# Side-chain choices in an antibody against a DUF3658 protein

Target, a DUF3658 domain-containing protein from Xanthomonadaceae: MSDSQYEPADAAPDEAALKRIAALRPEQLQAIDAVLMNACDGQWRKVASVVGRAMGCIPDRVPGIPDGFYAARVSGLVARGLLESQGDLSRMRYSEVRLTMKPAGSV

Starting antibody Fv: VH: QVQLVQSGAEVKKPGASVKVSCKGSGYTFTDFAMHWVRQAPGQRLEWIGEIFPGTGTAYYNQKFKGRVTLTVDISASTAYMELSSLRSEDTAVYYCAREDEGDTVSWGMDVWGQGTLVTVSS VL: DVVMTQSPLSLPVTPGEPASISCRSSQSLLLSSGKNLLNWYLQKPGQSPQLLIYGASNRFSGVPDRFSGSGSGTDFTLKISRVEAEDVGVYYCMQGFNGPETFGQGTKVEIK

The predicted pose of the binder on its target:
Amino acid sequence: MSDSQYEPADAAPDEAALKRIAALRPEQLQAIDAVLMNACDGQWRKVASVVGRAMGCIPDRVPGIPDGFYAARVSGLVARGLLESQGDLSRMRYSEVRLTMKPAGSV
Amino acid sequence: QVQLVQSGAEVKKPGASVKVSCKGSGYTFTDFAMHWVRQAPGQRLEWIGEIFPGTGTAYYNQKFKGRVTLTVDISASTAYMELSSLRSEDTAVYYCAREDEGDTVSWGMDVWGQGTLVTVSS
Amino acid sequence: DVVMTQSPLSLPVTPGEPASISCRSSQSLLLSSGKNLLNWYLQKPGQSPQLLIYGASNRFSGVPDRFSGSGSGTDFTLKISRVEAEDVGVYYCMQGFNGPETFGQGTKVEIK
């Protein structure tokens, strides 16, 4: 019953959006990730807001690719250790990220 | 000065629609989410939904499912809330409110519009 | 929906005396980081709501230090150490942990 009270996970791309995503070149993905990283700082930021700022700044952004795709790129940056996260990354309105703040090296 | 200025009061008949505007100034409109909240006379505040102007994506309280539409006009720095199939129970003051995500405000609504009274009477 | 329950609903206070308002959530509002997604708003007579406290215990900019918030998880408290005439109005707690966002019933603070 408590799960039925939660806002659903971010919507998956539809078939048309999947085709546009599949056509993205590696350099476009790198540019997207760089803009997403630039939308973050050392403060906790809501993922939905990071995605919103980034989408307005992506050079030559392909129209029709939904915000859920960009939220998934954020989750990938978290998995790579470039961002820290809290909350539920499957719901961009209820999760936060920040730049990883760990000191360089263990020494 | 960060400011949200809403459109004026409306009087409507049951079954009509209303569209309330909320113009933001003094800040970068696309950097902040916009909430809509209403308050019926003598009642608690009630969340209607939220829109992210940078994406145009809106999220709704399912209580209003199918009756509310949130939109933005980025070039005018203006958010809109349209509520359709009006009933007498929709009589309320409708507020827009900006969500700040800075260090000092964690998903708080830090700036509110002045409110728009919508009266639905037969 | 997450149910927010405030008590008392009406709180007449003599100026200079303390006030305390309870807010209880039907679900924990605590993130793993230790942050509680619970905010307090004041709606003065005839005005829009204004943010007082965010994250359960952090005063918003410009809010006097006589206001303090505490609590975690499901139980939260707003305190006013010495009520002033300008503090009259309705106080609302609000949760931002899970959609739809929800408010408490409100606590009307008034001078008796």

The site on the target combined basic loop residues (R45, K46, R93), a helical surface (A48 to G56, plus D67), a patch of strand and loop (Q86, G87, Y94 to E96), and an N-terminal stretch around Y6.

All structures and binding outcomes here were computed, and none was measured. Numbering is sequential along each chain and follows no antibody scheme. Each mutant was built from, and compared with, the best sequence so far, called the working design.

## 1. Light-chain positions 31 and 96

The first mutant combined light-chain L to W at position 31 with G to S at position 96. In CDR-L1, L31 had rested against target Q86, while G96 in CDR-L3 grazed target Y94.

Carrying both substitutions, the modelled complex appeared more stable, and this became the working design. W31 spread across target Q86, G87, Y94, S95 and E96, and light-chain N98 gained a hydrogen bond to the target Q5 backbone. S96 still only grazed Y94, so the broad indole was a plausible contributor, though the pair was not separated.

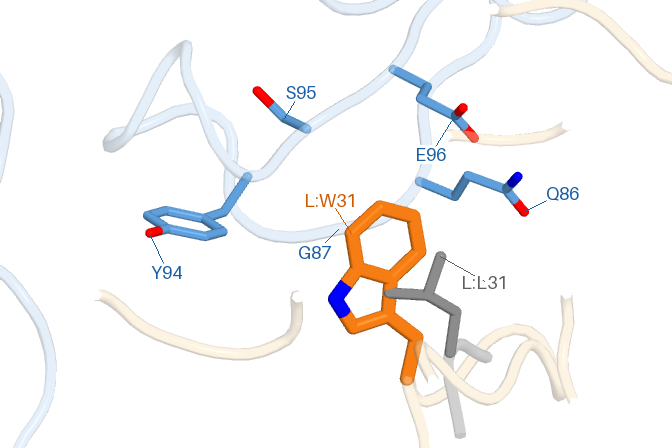
Light-chain L to W at position 31 beside target Q86, Y94 and E96, with the old side chain gray, the new orange and the target blue. Only one of the repeated predictions is pictured each time, with dashes for its possible hydrogen bonds; a bond that most other predictions lack is treated as absent in the text.

## 2. Light-chain position 99

Next came light-chain G to Y at position 99, in CDR-L3. The glycine backbone had hydrogen-bonded to target Y94.

This substitution was expected to weaken binding greatly and was dropped. No reliable pose emerged; the ring probably needed more room than this spot offered.

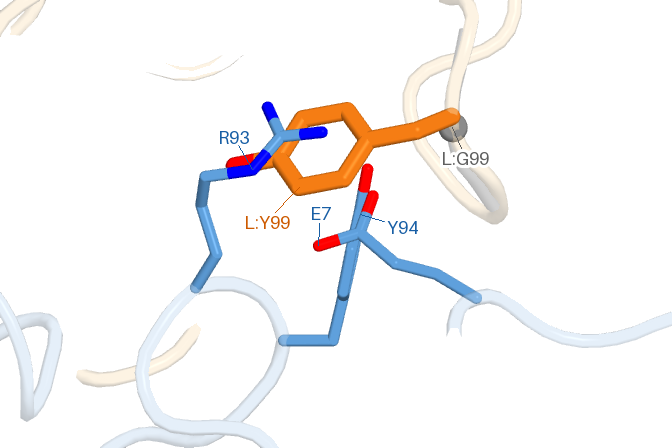
Light-chain G to Y at position 99, overlaid on the earlier pose near target E7, R93 and Y94.

## 3. Light-chain position 98

Light-chain N to S at position 98 replaced an asparagine that had contacted target Y6 and hydrogen-bonded to the backbone of target Q5 and E7.

In predicted binding, the mutant outperformed the working design and replaced it. S98 merely brushed target Q5 and Y94, so the contacts did not explain the gain. A smaller residue may have fitted more easily.

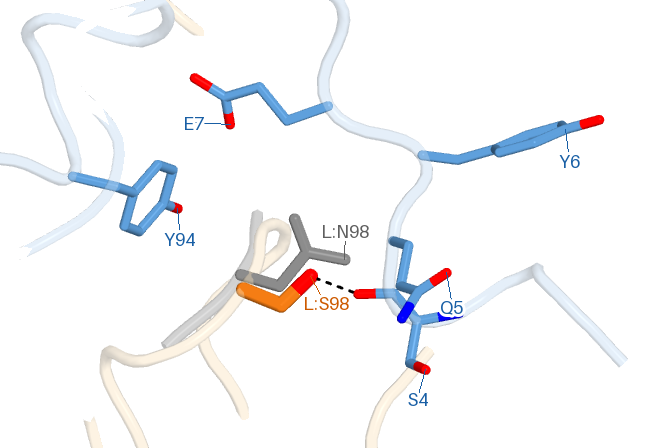
Light-chain N to S at position 98, with target Q5, Y6, E7 and Y94.

## 4. Light-chain positions 30 and 99

Light-chain L to V at position 30 accompanied G to S at position 99. L30 had made no consistent target contact, and G99 held its backbone bond to target Y94.

With these changes, the antibody was predicted to bind more tightly, and both were kept. S99 preserved that bond and added one to target R93, while V30 remained uninvolved. Light-chain S32 gained a hydrogen bond to target G87, although heavy-chain D103 lost one to target Q43. A small hydroxyl group plausibly fitted where tyrosine had not, but V30 could have helped indirectly.

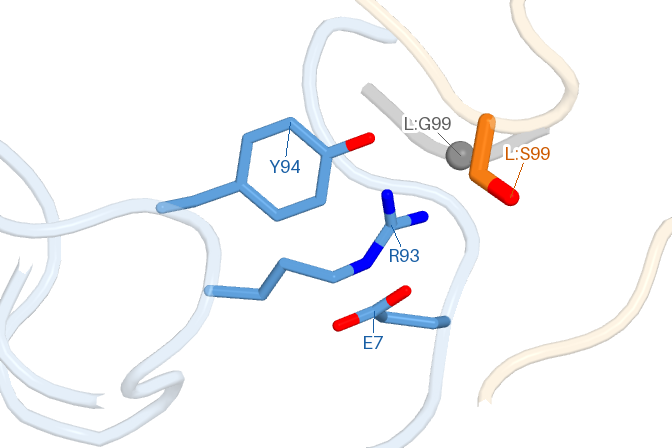
Light-chain G to S at position 99, with target E7, R93 and Y94.

## 5. Heavy-chain position 55 and light-chain position 98

Heavy-chain T to S at position 55, in CDR-H2, joined light-chain S to G at position 98. T55 had lain against target V51, M55 and D67; S98 had skimmed target S4 to Y6 and Y94.

In the prediction, this sequence bound more tightly, and it was carried forward. S55 retained only M55, and G98 made glancing contacts. Heavy-chain F52 and T57 gained packing against target S49 and D67, respectively, and the bond to target Q43 returned. Trimming either side chain may have let its neighbours settle closer.

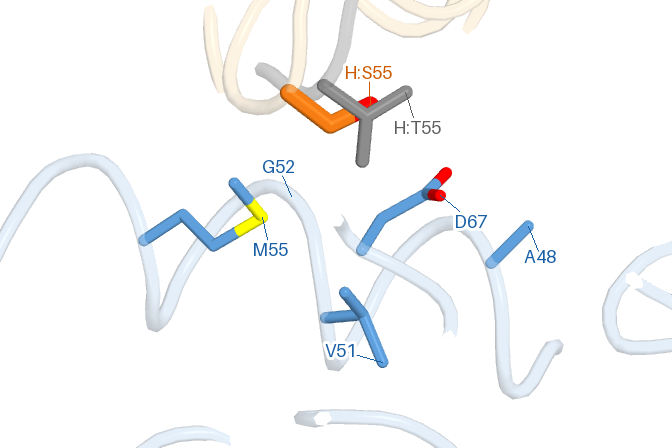
Heavy-chain T to S at position 55, with target V51, M55 and D67.

## 6. Light-chain position 35

Light-chain K to R at position 35 altered a CDR-L1 lysine that had scarcely reached target Q86 and E96.

Computed binding was essentially unchanged, so lysine stayed. R35 formed a salt bridge with target E96, whose benefit may have been offset by the cost of stripping water from both charges.

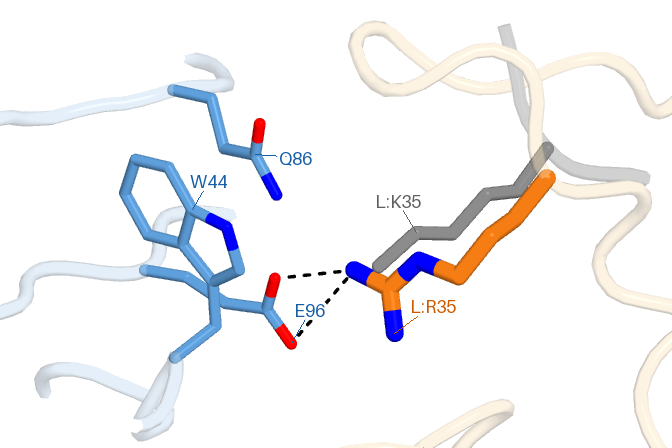
Light-chain K to R at position 35, with target W44, Q86 and E96.

## 7. Heavy-chain positions 54 and 55

Heavy-chain G to A at position 54 came with S to T at position 55. G54 had brushed target G52, M55 and G56, and S55 had rested on M55.

The modelled complex appeared far less stable than the working design, and neither change was kept. A54 grazed target G52, T55 contacted target G52 and M55, and heavy-chain T57 lost its packing on target D67. The added methyl groups may have crowded the loop against the helix.

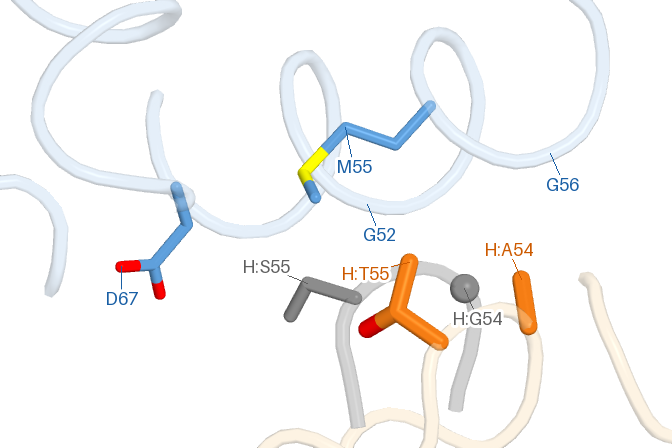
Heavy-chain G to A at position 54 and S to T at position 55, with target G52, M55 and D67.

## 8. Heavy-chain position 57 and light-chain position 98

Heavy-chain T to N at position 57 was paired with light-chain G to D at position 98. T57 had packed against and hydrogen-bonded to target D67; G98 had lightly touched target Q5, Y6 and Y94.

The pair was expected to weaken binding sharply and was set aside. Without a dependable pose, a disturbed D67 contact and crowding at position 98 both remained conjectures.

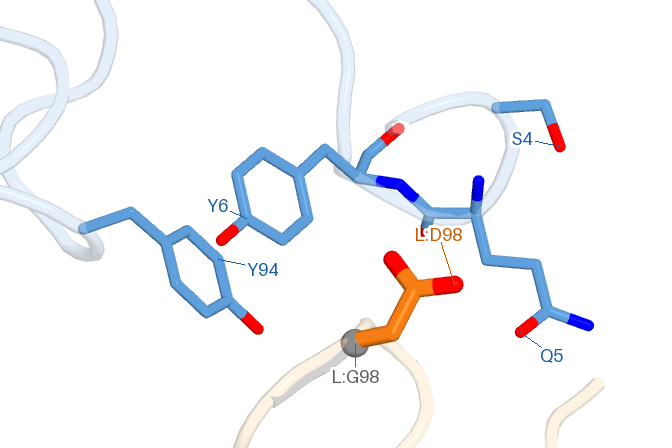
Light-chain G to D at position 98, overlaid on the earlier pose near target Q5, Y6 and Y94.

## 9. Heavy-chain position 57 and light-chain position 31

Heavy-chain T to K at position 57 changed the partner of target D67. Light-chain W to N at position 31 removed the ring covering target Q86, G87 and Y94 to E96.

Predicted binding fell short of the working design, which stood. K57 lay against D67 without the hydrogen bond or a salt bridge, and N31 made no lasting contact. Either loss could have mattered.

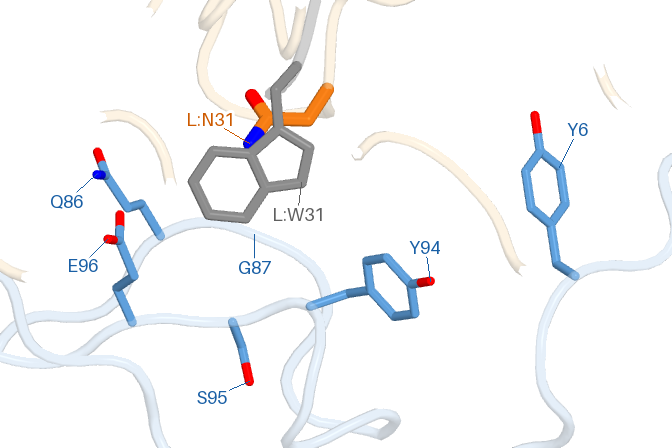
Light-chain W to N at position 31, with target Q86, Y94 and E96.

## 10. Position 101 in both chains

Heavy-chain E to F at position 101, in CDR-H3, accompanied light-chain E to D at position 101. The heavy-chain glutamate had made a backbone hydrogen bond to target R45, and the light-chain one a salt bridge with target R93.

So altered, the antibody was predicted to bind much more loosely, and both glutamates stayed. Both interactions survived, and F101 added packing on target K46 and S49, but heavy-chain F52 lost target R93 and heavy-chain D103 its bond to target Q43. These mixed changes did not readily explain so large a drop.

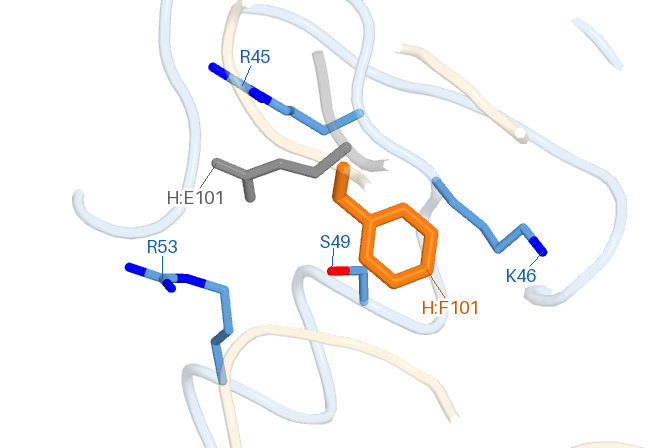
Heavy-chain E to F at position 101, with target R45, K46 and S49.

## 11. Heavy-chain position 52 and light-chain position 97

Heavy-chain F to I at position 52 joined light-chain F to W at position 97. F52 had packed against target K46, A48, S49 and R93, and F97 against target Y6.

As modelled, this sequence bound far more loosely and was discarded. The pose shifted, and neither new residue held a steady contact, suggesting that one or both sites depended on the phenyl ring's shape.

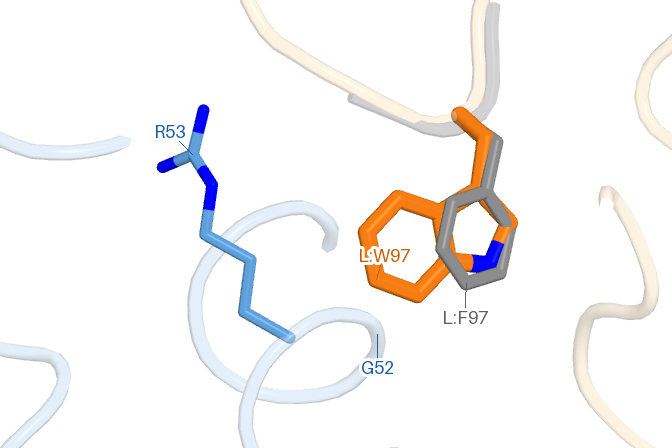
Light-chain F to W at position 97, with the old binder overlaid on the new pose and target G52 and R53 drawn.

## 12. Light-chain positions 31 and 33

Light-chain W to L at position 31 came with S to N at position 33. W31 had covered the target patch around Q86 and Y94, and S33 had touched Q86.

Computed binding was severely impaired, and the working design remained. N33 hydrogen-bonded to target Q86, but L31 had no stable contact and light-chain S32 lost its bond to target G87. The new bond apparently could not offset those losses.

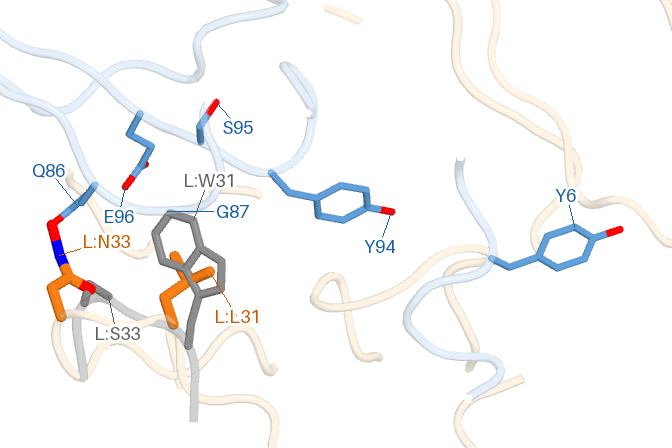
Light-chain W to L at position 31 and S to N at position 33, with target Q86, G87 and Y94.

## 13. Heavy-chain position 59 and light-chain position 33

Heavy-chain Y to L at position 59 accompanied light-chain S to T at position 33. Y59 had leaned on target E7 and R93, and S33 on target Q86.

With this pair, the predicted complex appeared much less stable, and neither was retained. No trustworthy pose resulted. Aromatic rings pack well against arginine, so losing the tyrosine was one possible cause.

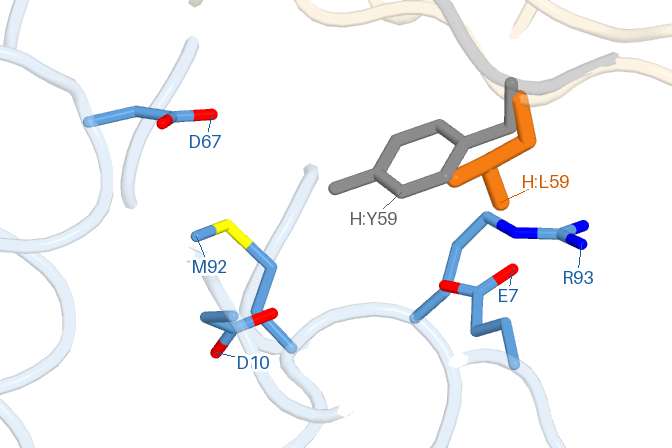
Heavy-chain Y to L at position 59, overlaid on the earlier pose near target E7 and R93.

## 14. Heavy-chain position 52 and light-chain position 31

Heavy-chain F to L at position 52 replaced the ring beside target K46 and R93, while light-chain W to L at position 31 replaced the one over target Q86 and Y94.

These substitutions were expected to weaken binding greatly and were dropped. The pose was uncertain, but leucine probably could not reproduce the flat packing surface at one or both sites.

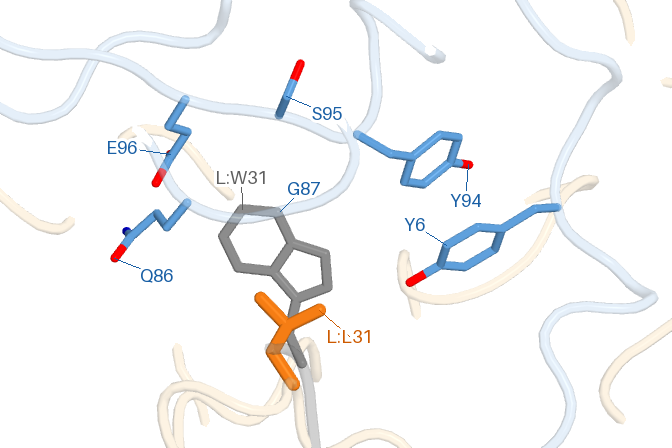
Light-chain W to L at position 31, overlaid on the earlier pose near target Q86, Y94 and E96.

## 15. Heavy-chain positions 50 and 52

Heavy-chain E to D at position 50 joined F to E at position 52. E50 had formed salt bridges with target K46 and R93, both of which F52 also contacted.

In predicted binding, the mutant badly underperformed the working design and was rejected. In a shifted pose, D50 kept R93 and hydrogen-bonded to target Y94 but lost K46, while E52 packed only on R93. Reach and shape seemed to matter more than extra negative charge.

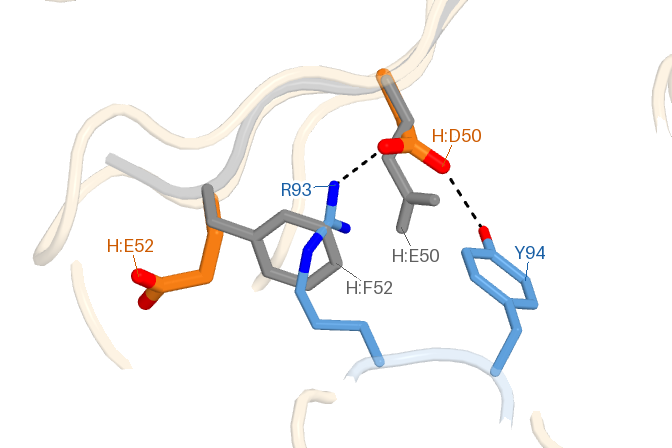
Heavy-chain E to D at position 50 and F to E at position 52, with the old binder overlaid on the new pose near target R93 and Y94.

## 16. Light-chain positions 98 and 99

Light-chain G to Q at position 98 came with S to D at position 99. G98 had skimmed target Q5, Y6 and Y94, and S99 had hydrogen-bonded to target R93 and Y94.

With both in place, the antibody was predicted to bind far more loosely, so neither stayed. No pose could be assigned with confidence. Added bulk, or an acid near target E7, may have been responsible.

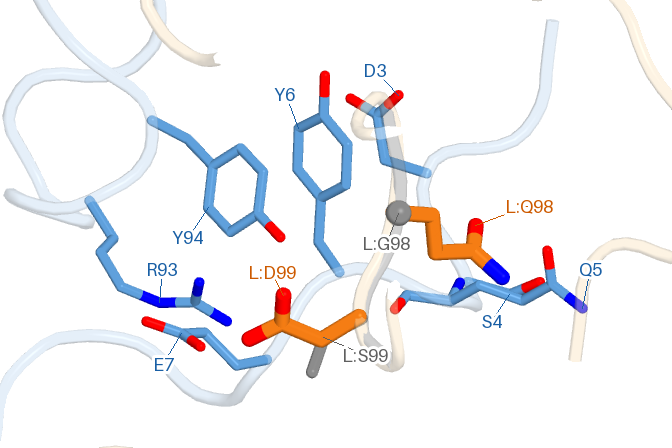
Light-chain G to Q at position 98 and S to D at position 99, overlaid on the earlier pose near target Y6, E7 and R93.

## 17. Heavy-chain position 101

Heavy-chain E to T at position 101 replaced the glutamate whose backbone had bonded to target R45.

As modelled, this sequence bound about as tightly, and the working design stood. T101 packed against target K46 and S49, hydrogen-bonding to S49 and the K46 backbone. Meanwhile, heavy-chain D103 left target Q43 and approached the like-charged target E96, so gains and losses may have cancelled.

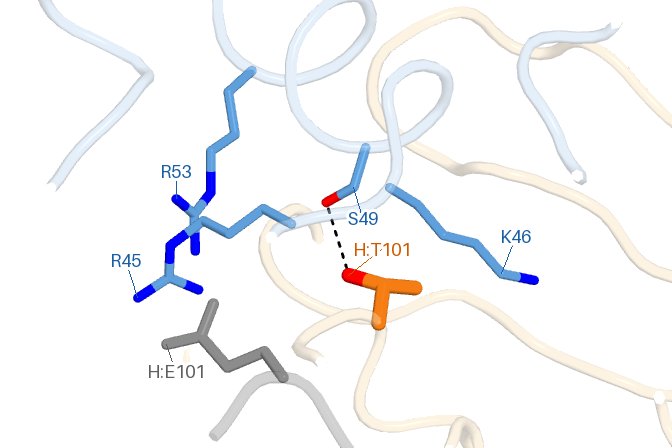
Heavy-chain E to T at position 101, with target R45, K46 and S49.

## What the predictions favored

Mutant 5 was the best overall, with a confidently modelled interface and far better predicted binding than the start. It differed from the start by heavy-chain S55 and light-chain V30, W31, S96, G98 and S99.

Final sequence: VH: QVQLVQSGAEVKKPGASVKVSCKGSGYTFTDFAMHWVRQAPGQRLEWIGEIFPGSGTAYYNQKFKGRVTLTVDISASTAYMELSSLRSEDTAVYYCAREDEGDTVSWGMDVWGQGTLVTVSS VL: DVVMTQSPLSLPVTPGEPASISCRSSQSLVWSSGKNLLNWYLQKPGQSPQLLIYGASNRFSGVPDRFSGSGSGTDFTLKISRVEAEDVGVYYCMQSFGSPETFGQGTKVEIK

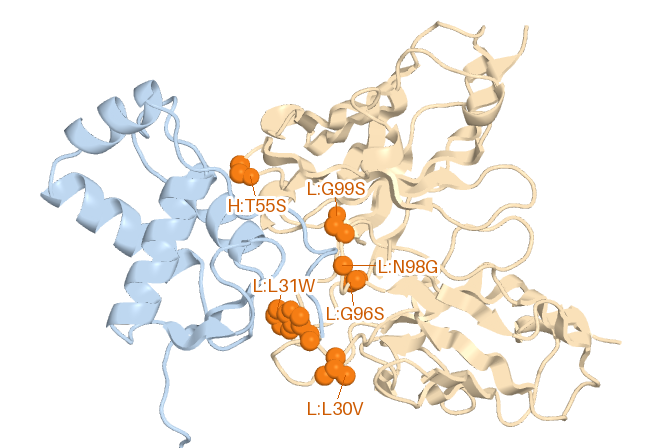
The final complex, with the target pale blue, the binder pale orange and side chains differing from the start as orange spheres.

The predictions favored acids and aromatic rings around target K46 and R93. Heavy-chain E50 and E99 and light-chain E101 supplied salt bridges, while heavy-chain W47, F52, Y59 and W107 supplied packing, although W47, E99 and W107 were never varied. Light-chain W31 covered the target patch around Q86 and Y94, and light-chain F97 met target Y6.

Elsewhere the predictions favored small residues: heavy-chain G54, S55 and T57 along the target's helical surface, and light-chain G98 and S99 near target Y94. They disfavored enlarging these residues or trading the interface rings for aliphatic or polar side chains, though most of that evidence came from paired substitutions.